Q: The target is a chemoreceptor zinc-binding domain-containing protein from Pseudomonadota.

Target sequence: MNLLDWFKYLAQGKGTAAQPSPPPPELGAVKDDAIVQGLDFSAAIEAHRKWKARLIDFIEGRSQEKLDPAVICQDDKCALGRWIYGEGKTFCGHLPKFHQLKAEHAEFHIHAAEVVQLVQKGHLDEARQSVLEGPFAQYSMKTQTSLAKLYMEMKS

Starting nanobody, numbered sequentially: EVQLVESGGGVVQPGGSLRLSCAASGSISGAPLIAWYRQAPGKQRELVALILRSRTANSADSVKGRFTISRVNAKDTVYLQMNSLRPEDTALYYCYMYGSESGRALNYWGQGTLVTVSS

In silico complex, binder last:
Amino acid sequence: MNLLDWFKYLAQGKGTAAQPSPPPPELGAVKDDAIVQGLDFSAAIEAHRKWKARLIDFIEGRSQEKLDPAVICQDDKCALGRWIYGEGKTFCGHLPKFHQLKAEHAEFHIHAAEVVQLVQKGHLDEARQSVLEGPFAQYSMKTQTSLAKLYMEMKS
Amino acid sequence: EVQLVESGGGVVQPGGSLRLSCAASGSISGAPLIAWYRQAPGKQRELVALILRSRTANSADSVKGRFTISRVNAKDTVYLQMNSLRPEDTALYYCYMYGSESGRALNYWGQGTLVTVSS
């Protein structure tokens, strides 16, 4: 699967918790093709895709990472968020798909922070449900899909 | 542009209670995070309590069981109920709000309200 086919696949929105989307193809010689208007779209998708495993490890006590829900809730702190509130707004702020991505990405961070807070309060079953099938899972997939859709629109 | 104005600070004896208020000049209903921070003389600013848009709330370990944050979206107001106050709670208390896509800034701070706990 080449990089373009990978973005096309993700843009269809067919990934689920039971059938997660495939990881990006190896990007050595084609890395520049994933970069549009200052954002590496494949890296952004992969970074947000990895949050599921990170949160599951935290829920199950396999991680010593100290996660701060006040920081995680803030959607401007990650590389995608810095782009959304910076260059992305300047170059793509007129596109409806940009605003959909912005809204879904903000929801992703809110639900990630909620999962961490649930774990801190000992509500592990509710945290698991969110990550596996609930709001976190839903906005993780929506963010990945909307990143792919925006990439495809900007490349066309 | 949202402005945050704190009130309710003052001087209180150990074991006493205070309720801090944070009045916002605009809607808080969509804000992902609202929090109270405090800064004592010579110390770094620290998180005291936070409340998410879902109204899930948490307090720092140092004040857990004594301080409770709440938000009343219909009044655009956030509260900090402080019970069983101790001298080490003496600080300038700041209201903080994260996020409003409609505003030009993402981080909003009040000017602070002083709480002094002394006999």
């Amino acid at each position: 699967m080449n990089l373009l086919d990978w973005f096309k696949y993700l843009a269809q929105g067919k990934g689920t918790a039971a059938q997660p989307s495939p990881p990006p193809p190896e990007l050595g010689a084609v890395k520049d093709d994933a970069i549009v208007q200052g954002l590496d779209f494949s890296a952004a998708i992969e970074a947000h895709r990895k949050w599921k495993a990170r949160l599951i490890d935290f829920i199950e006590g396999r991680s010593q990472e100290k996660l701060d829900p006040a920081v995680i809730c803030q959607d401007d702190k990650c590389a995608l968020g810095r782009w959304i509130y910076g260059e992305g707004k300047t170059f793509c702020g007129h596109l409806p798909k940009f605003h959909q991505l912005k809204a879904e990405h903000a929801e992703f961070h809110i639900h990630a922070a909620e999962v961490v807070q649930l774990v801190q309060k000992g509500h592990l079953d509710e945290a698991r449900q969110s990550v596996l099938e609930g709001p976190f899972a839903q906005y993780s997939m929506k963010t990945q899909t909307s990143l792919a859709k925006l990439y495809m629109e900007m490349k066309s | 542009e949202v402005q945050l104005v704190e009130s309710g600070g003052g001087v209180v004896q150990p074991g006493g209670s205070l309720r801090l208020s944070c009045a916002a000049s605009g809607s808080i209903s969509g804000a992902p995070l609202i929090a109270w921070y405090r800064q004592a003389p010579g110390k770094q600013r620290e998180l005291v309590a936070l409340i998410l848009r879902s109204r899930t709330a948490n307090s720092a370990d140092s004040v857990k069981g004594r301080f409770t944050i709440s938000r009343v979206n219909a009044k655009d107001t956030v509260y900090l109920q402080m019970n069983s106050l101790r001298p080490e709670d003496t600080a300038l208390y700041y209201c903080y709000m994260y996020g409003s896509e409609s505003g030009r800034a993402l981080n909003y701070w009040g000017q602070g309200t002083l709480v002094t706990v002394s006999s």

A: Every structure and binding effect described here is computed rather than measured.

Q: The binder's Y98, in CDR3, packs against target Q74 and D76 and hydrogen-bonds to D75 and D76, including their backbone. Would Y98R make the binder better?

A: Probably not; it looks far worse, with no reliable pose predicted. Arginine might seem suited to two aspartates, but its charge apparently cannot replace the fit of tyrosine's ring and hydroxyl.

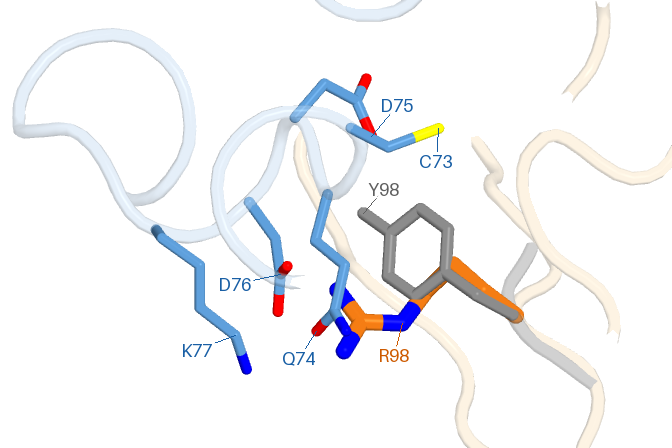
Y98R overlaid on the earlier pose near target Q74, D75 and D76, with the old side chain gray, the new one orange and target residues blue. The close-ups each come from a single predicted structure, whose polar contacts are dashed; some don't hold up in repeat predictions, and the text doesn't count them.

Q: The binder's E101, in CDR3, has no lasting target contact. Give a verdict on E101Q: tighter, looser or the same?

A: About the same, by prediction, so E101 stays. Glutamine only grazes target D75, Y85, K102 and A106, and a new hydrogen bond from binder N58 to target Q120 brings no clear gain.

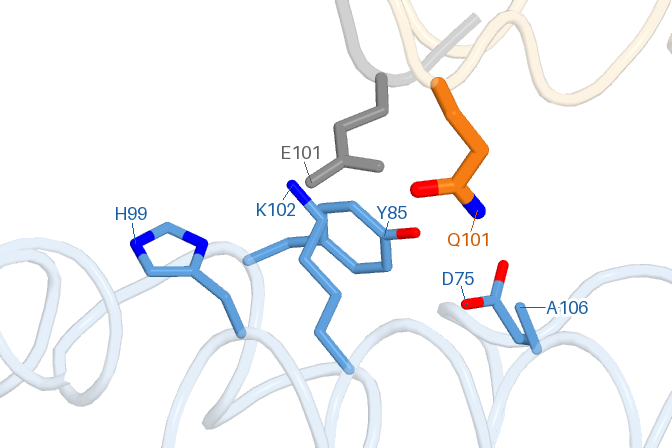
E101Q near target D75, Y85, K102 and A106.

Q: In CDR3, R104 has no stable contact and N107 just brushes target Q74. True or false: R104E with N107Q would boost affinity.

A: True, predicted affinity goes up, and this variant becomes the running best. E104 still has no stable partner, but Q107 hydrogen-bonds to target D76. Binder L33 adds packing against target C73 and Q74, and binder Y96 against Q74. Glutamine's longer reach may help, though neither mutation can be credited alone.

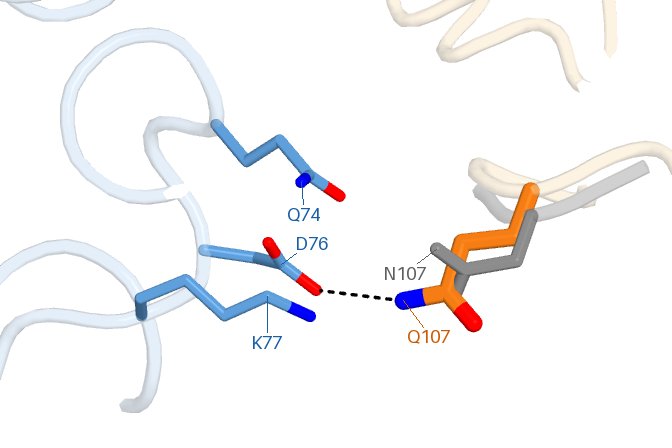
N107Q near target Q74, D76 and K77.

Q: L50, in CDR2, lightly touches target P69, A70 and Q117, while Y98 holds the Q74–D76 loop. What would you expect from L50K with Y98L?

A: Expect much weaker binding, as no convincing pose emerges. Leucine cannot make tyrosine's hydrogen bonds, and lysine brings charge to a largely nonpolar spot. Either could contribute.

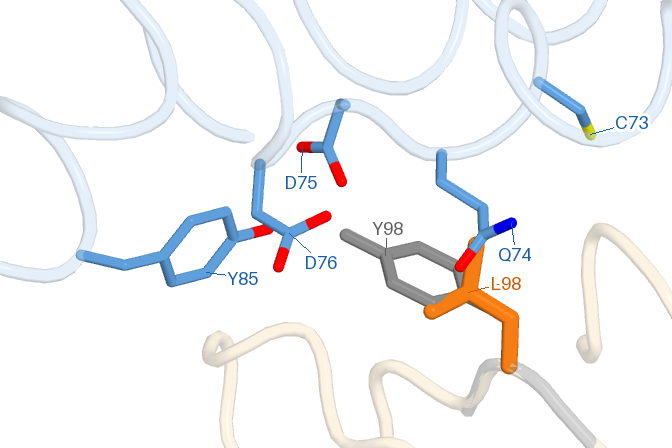
Y98L overlaid on the earlier pose near target Q74, D75 and D76.

Q: L33, in CDR1, packs against target A70, C73 and Q74. Would L33R improve the binder?

A: Probably not; it looks far worse. The binder is modelled in a different pose, where R33 rests against target L27 and forms a salt bridge with D40. A long, charged side chain likely fits poorly in leucine's original spot.

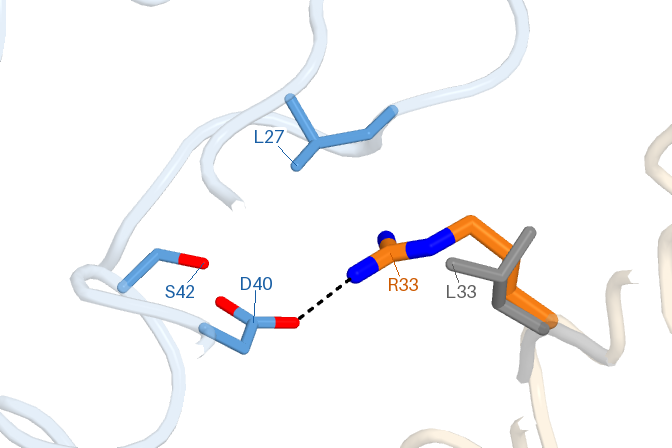
L33R, with the two binders superimposed, near target L27, D40 and S42.

Q: Besides those L33 contacts, L106 in CDR3 packs against target D76 and Y85. Tighter, looser or the same for L33I with L106W?

A: Much looser, by prediction, with no dependable pose. Isoleucine branches closer to the backbone and tryptophan is much bulkier, so either might spoil the fit despite being hydrophobic.

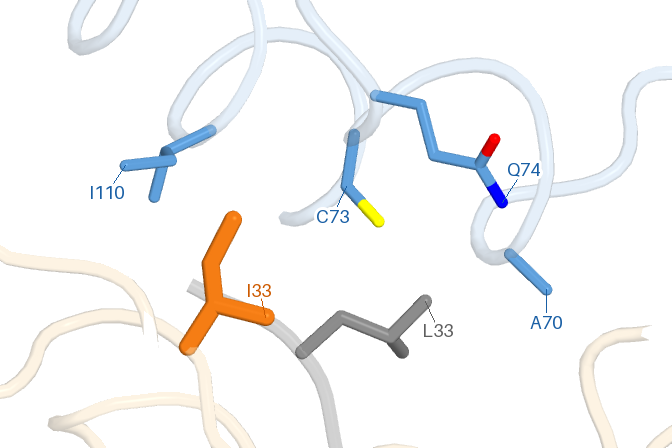
L33I near target A70, C73, Q74 and I110.

Q: Y98 still packs and hydrogen-bonds along the target's Q74–D76 loop. True or false: Y98L alone would raise affinity.

A: False; predicted affinity drops sharply, and the pose is uncertain. This mutation is damaging even without L50K, which suggests that a hydrophobic side chain is not enough here.

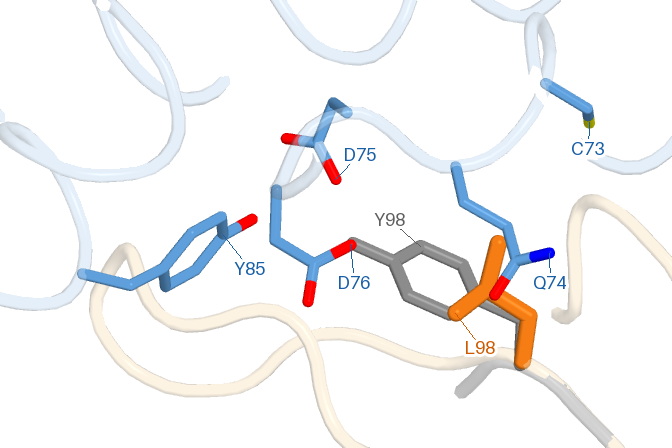
Y98L overlaid on the earlier pose near target C73 through D76 and Y85.

Q: P32, in CDR1, rests against target I110. Y96, in CDR3, packs against and hydrogen-bonds to Q74. What would you expect from P32L with Y96I?

A: Expect far weaker binding, with no trustworthy pose. Losing proline may loosen CDR1, and isoleucine lacks the hydroxyl to bond with Q74. Their effects cannot be separated.

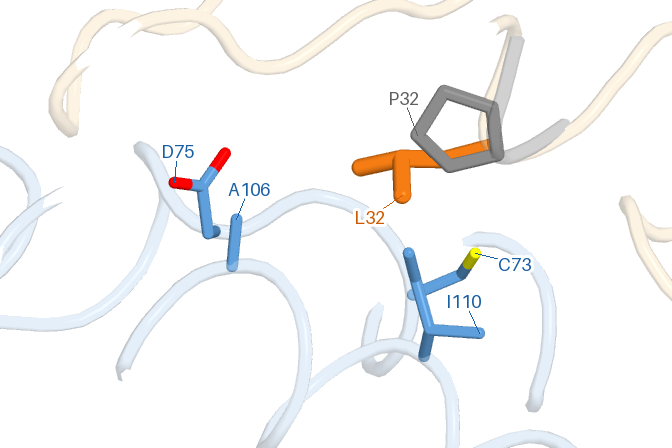
P32L overlaid on the earlier pose near target C73, D75, A106 and I110.

Q: S54, in CDR2, hydrogen-bonds to target E114. Would S54T make the binder better?

A: Probably, yes, and it is carried forward in the new running best. Threonine keeps the hydrogen bond and also packs against E114. Its extra methyl group likely adds contact while leaving the hydroxyl available.

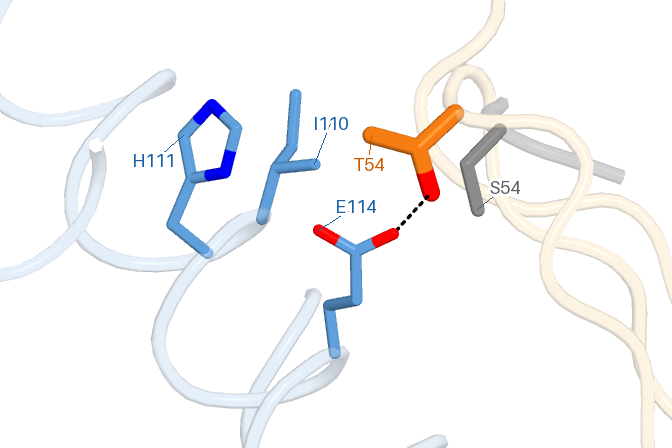
S54T near target I110, H111 and E114.

Q: In the running best, E101 forms a salt bridge with target K102, and Y98 holds Q74–D76. What is the verdict on Y98Q with E101T?

A: Looser, by prediction. Q98 hydrogen-bonds to the backbone of target A70 instead, and T101 has no lasting contact. Binder A105 gains packing on target D76 and Y85, but binder L33 loses Q74, and L50 loses P69 and A70. The new contacts apparently cannot make up for these losses.

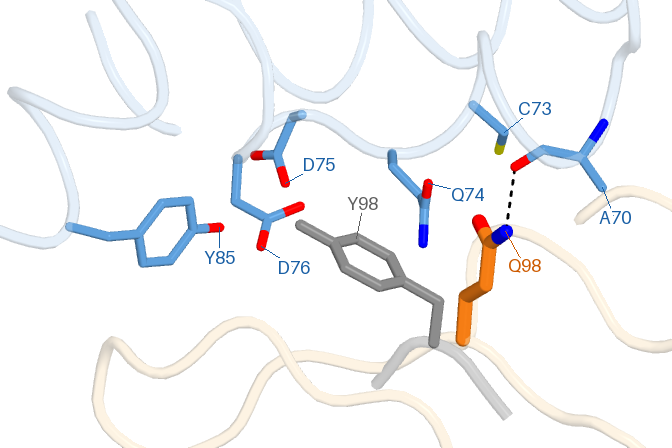
Y98Q near target A70, Q74, D75 and D76.

Q: T54 packs against and hydrogen-bonds to target E114, and Q107 hydrogen-bonds to D76. True or false: T54S with Q107N would boost affinity.

A: False; predicted affinity goes down. S54 keeps its hydrogen bond but loses the packing, and N107 only skims Q74. Binder L33 and L50 also lose packing, despite new CDR2 contacts with target I110 and Q117. This fits the earlier gains, though it does not isolate position 107.

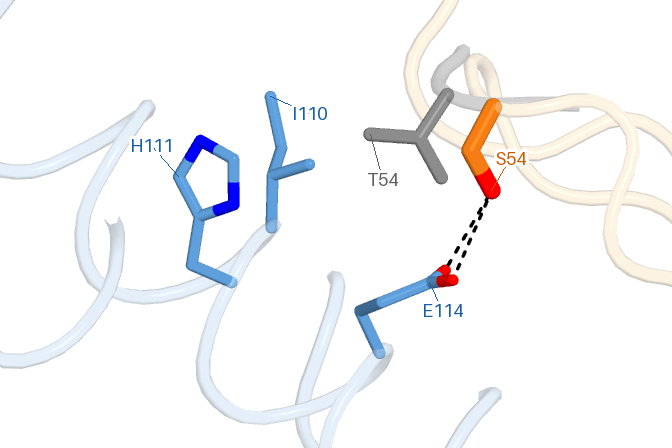
T54S near target I110, H111 and E114.

Q: Y96 packs and hydrogen-bonds at target Q74, and Y98 does so along Q74–D76. What would you expect from Y96H with Y98L?

A: Expect much weaker binding. H96 finds no steady partner, while L98 packs against target C73 and Q74 without hydrogen bonds. Binder L33 and L50 lose packing too. Y98L is harmful alone, so histidine's share is unclear.

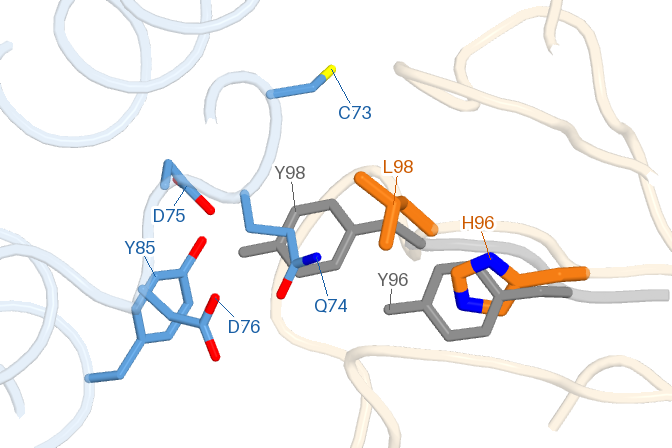
Y98L and Y96H near target C73 through D76 and Y85.

Q: Y98 bonds to target D75 and D76, and E101 pairs with K102. Would Y98F with E101G improve the binder?

A: Probably not; it looks worse. F98 keeps the packing on Q74 and D76 but loses the hydrogen bonds. The salt bridge disappears, as does binder Q107's bond to D76. This suggests that tyrosine's hydroxyl matters, although the glycine could also be responsible.

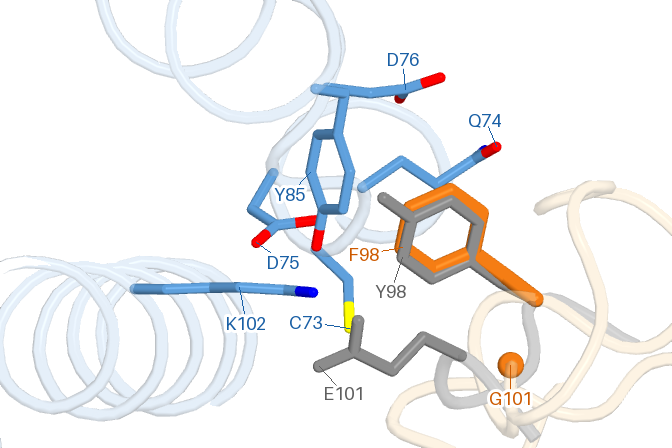
Y98F and E101G near target Q74, D75, D76 and K102.

Q: T56, in CDR2, hydrogen-bonds to target E114 and packs against E114 and Q117. Tighter, looser or the same for T56N?

A: About the same, by prediction, so T56 stays. N56 keeps the packing and trades the E114 bond for one to K121 and a backbone bond to Q117. Binder N58 also bonds to Q117, while binder L50 loses its packing there and Q107 loses its bond to D76. Gains and losses seem to cancel.

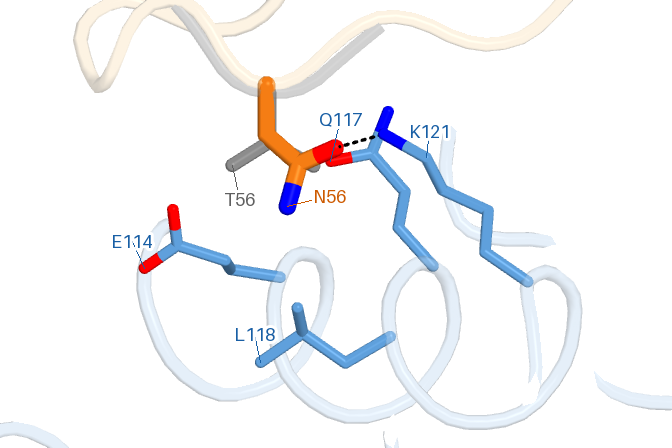
T56N near target E114, Q117 and K121.

Q: S100, in CDR3, has no steady contact. True or false: S100T would raise affinity.

A: False; predicted affinity stays roughly level, so S100 stays. T100 packs against target Y85, binder A105 against D76 and Y85, and binder G103's backbone bonds to K102. However, binder L106 and Y96 lose their packing, so the loop seems merely to exchange contacts.

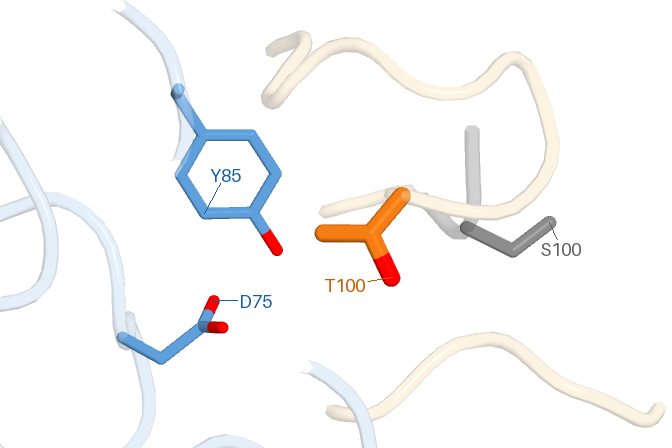
S100T near target D75 and Y85.

Q: Which design is best overall?

A: The one carrying S54T, R104E and N107Q, which is predicted to be far better than the start and has a confidently modelled interface.

Final sequence: EVQLVESGGGVVQPGGSLRLSCAASGSISGAPLIAWYRQAPGKQRELVALILRTRTANSADSVKGRFTISRVNAKDTVYLQMNSLRPEDTALYYCYMYGSESGEALQYWGQGTLVTVSS

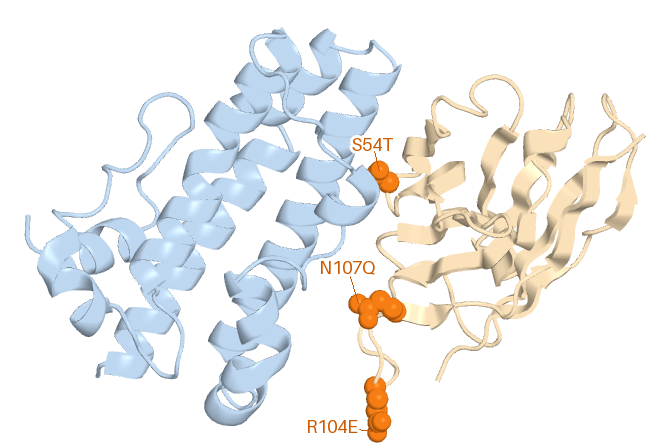
The final complex, with the target pale blue, the binder pale orange and side chains that differ from the start shown as orange spheres.

Q: What does this target want from a binder?

A: At the target's Q74–D76 loop, the predictions favor tyrosine at binder position 98, offering both a ring and a hydroxyl. Every variant replacing it fares worse. Y96 and Q107 add hydrogen bonds beside it, while L106 packs against target D76 and Y85, and E101 pairs with K102.

Along the target's E107–K121 helix, they favor a small hydroxyl side chain at binder position 54, with threonine ahead of serine. Position 56 accepts threonine or asparagine. Binder R53 pairs with target E107, and P32, L33, L50 and L52 supply nonpolar packing against this helix and the P69–C73 stretch.

The predictions argue against replacing Y98 or putting arginine at position 33. Changes at 32, 50, 96 and 106 look risky, though they appear only in paired mutations. Extra contacts seem to offer little when they displace existing ones.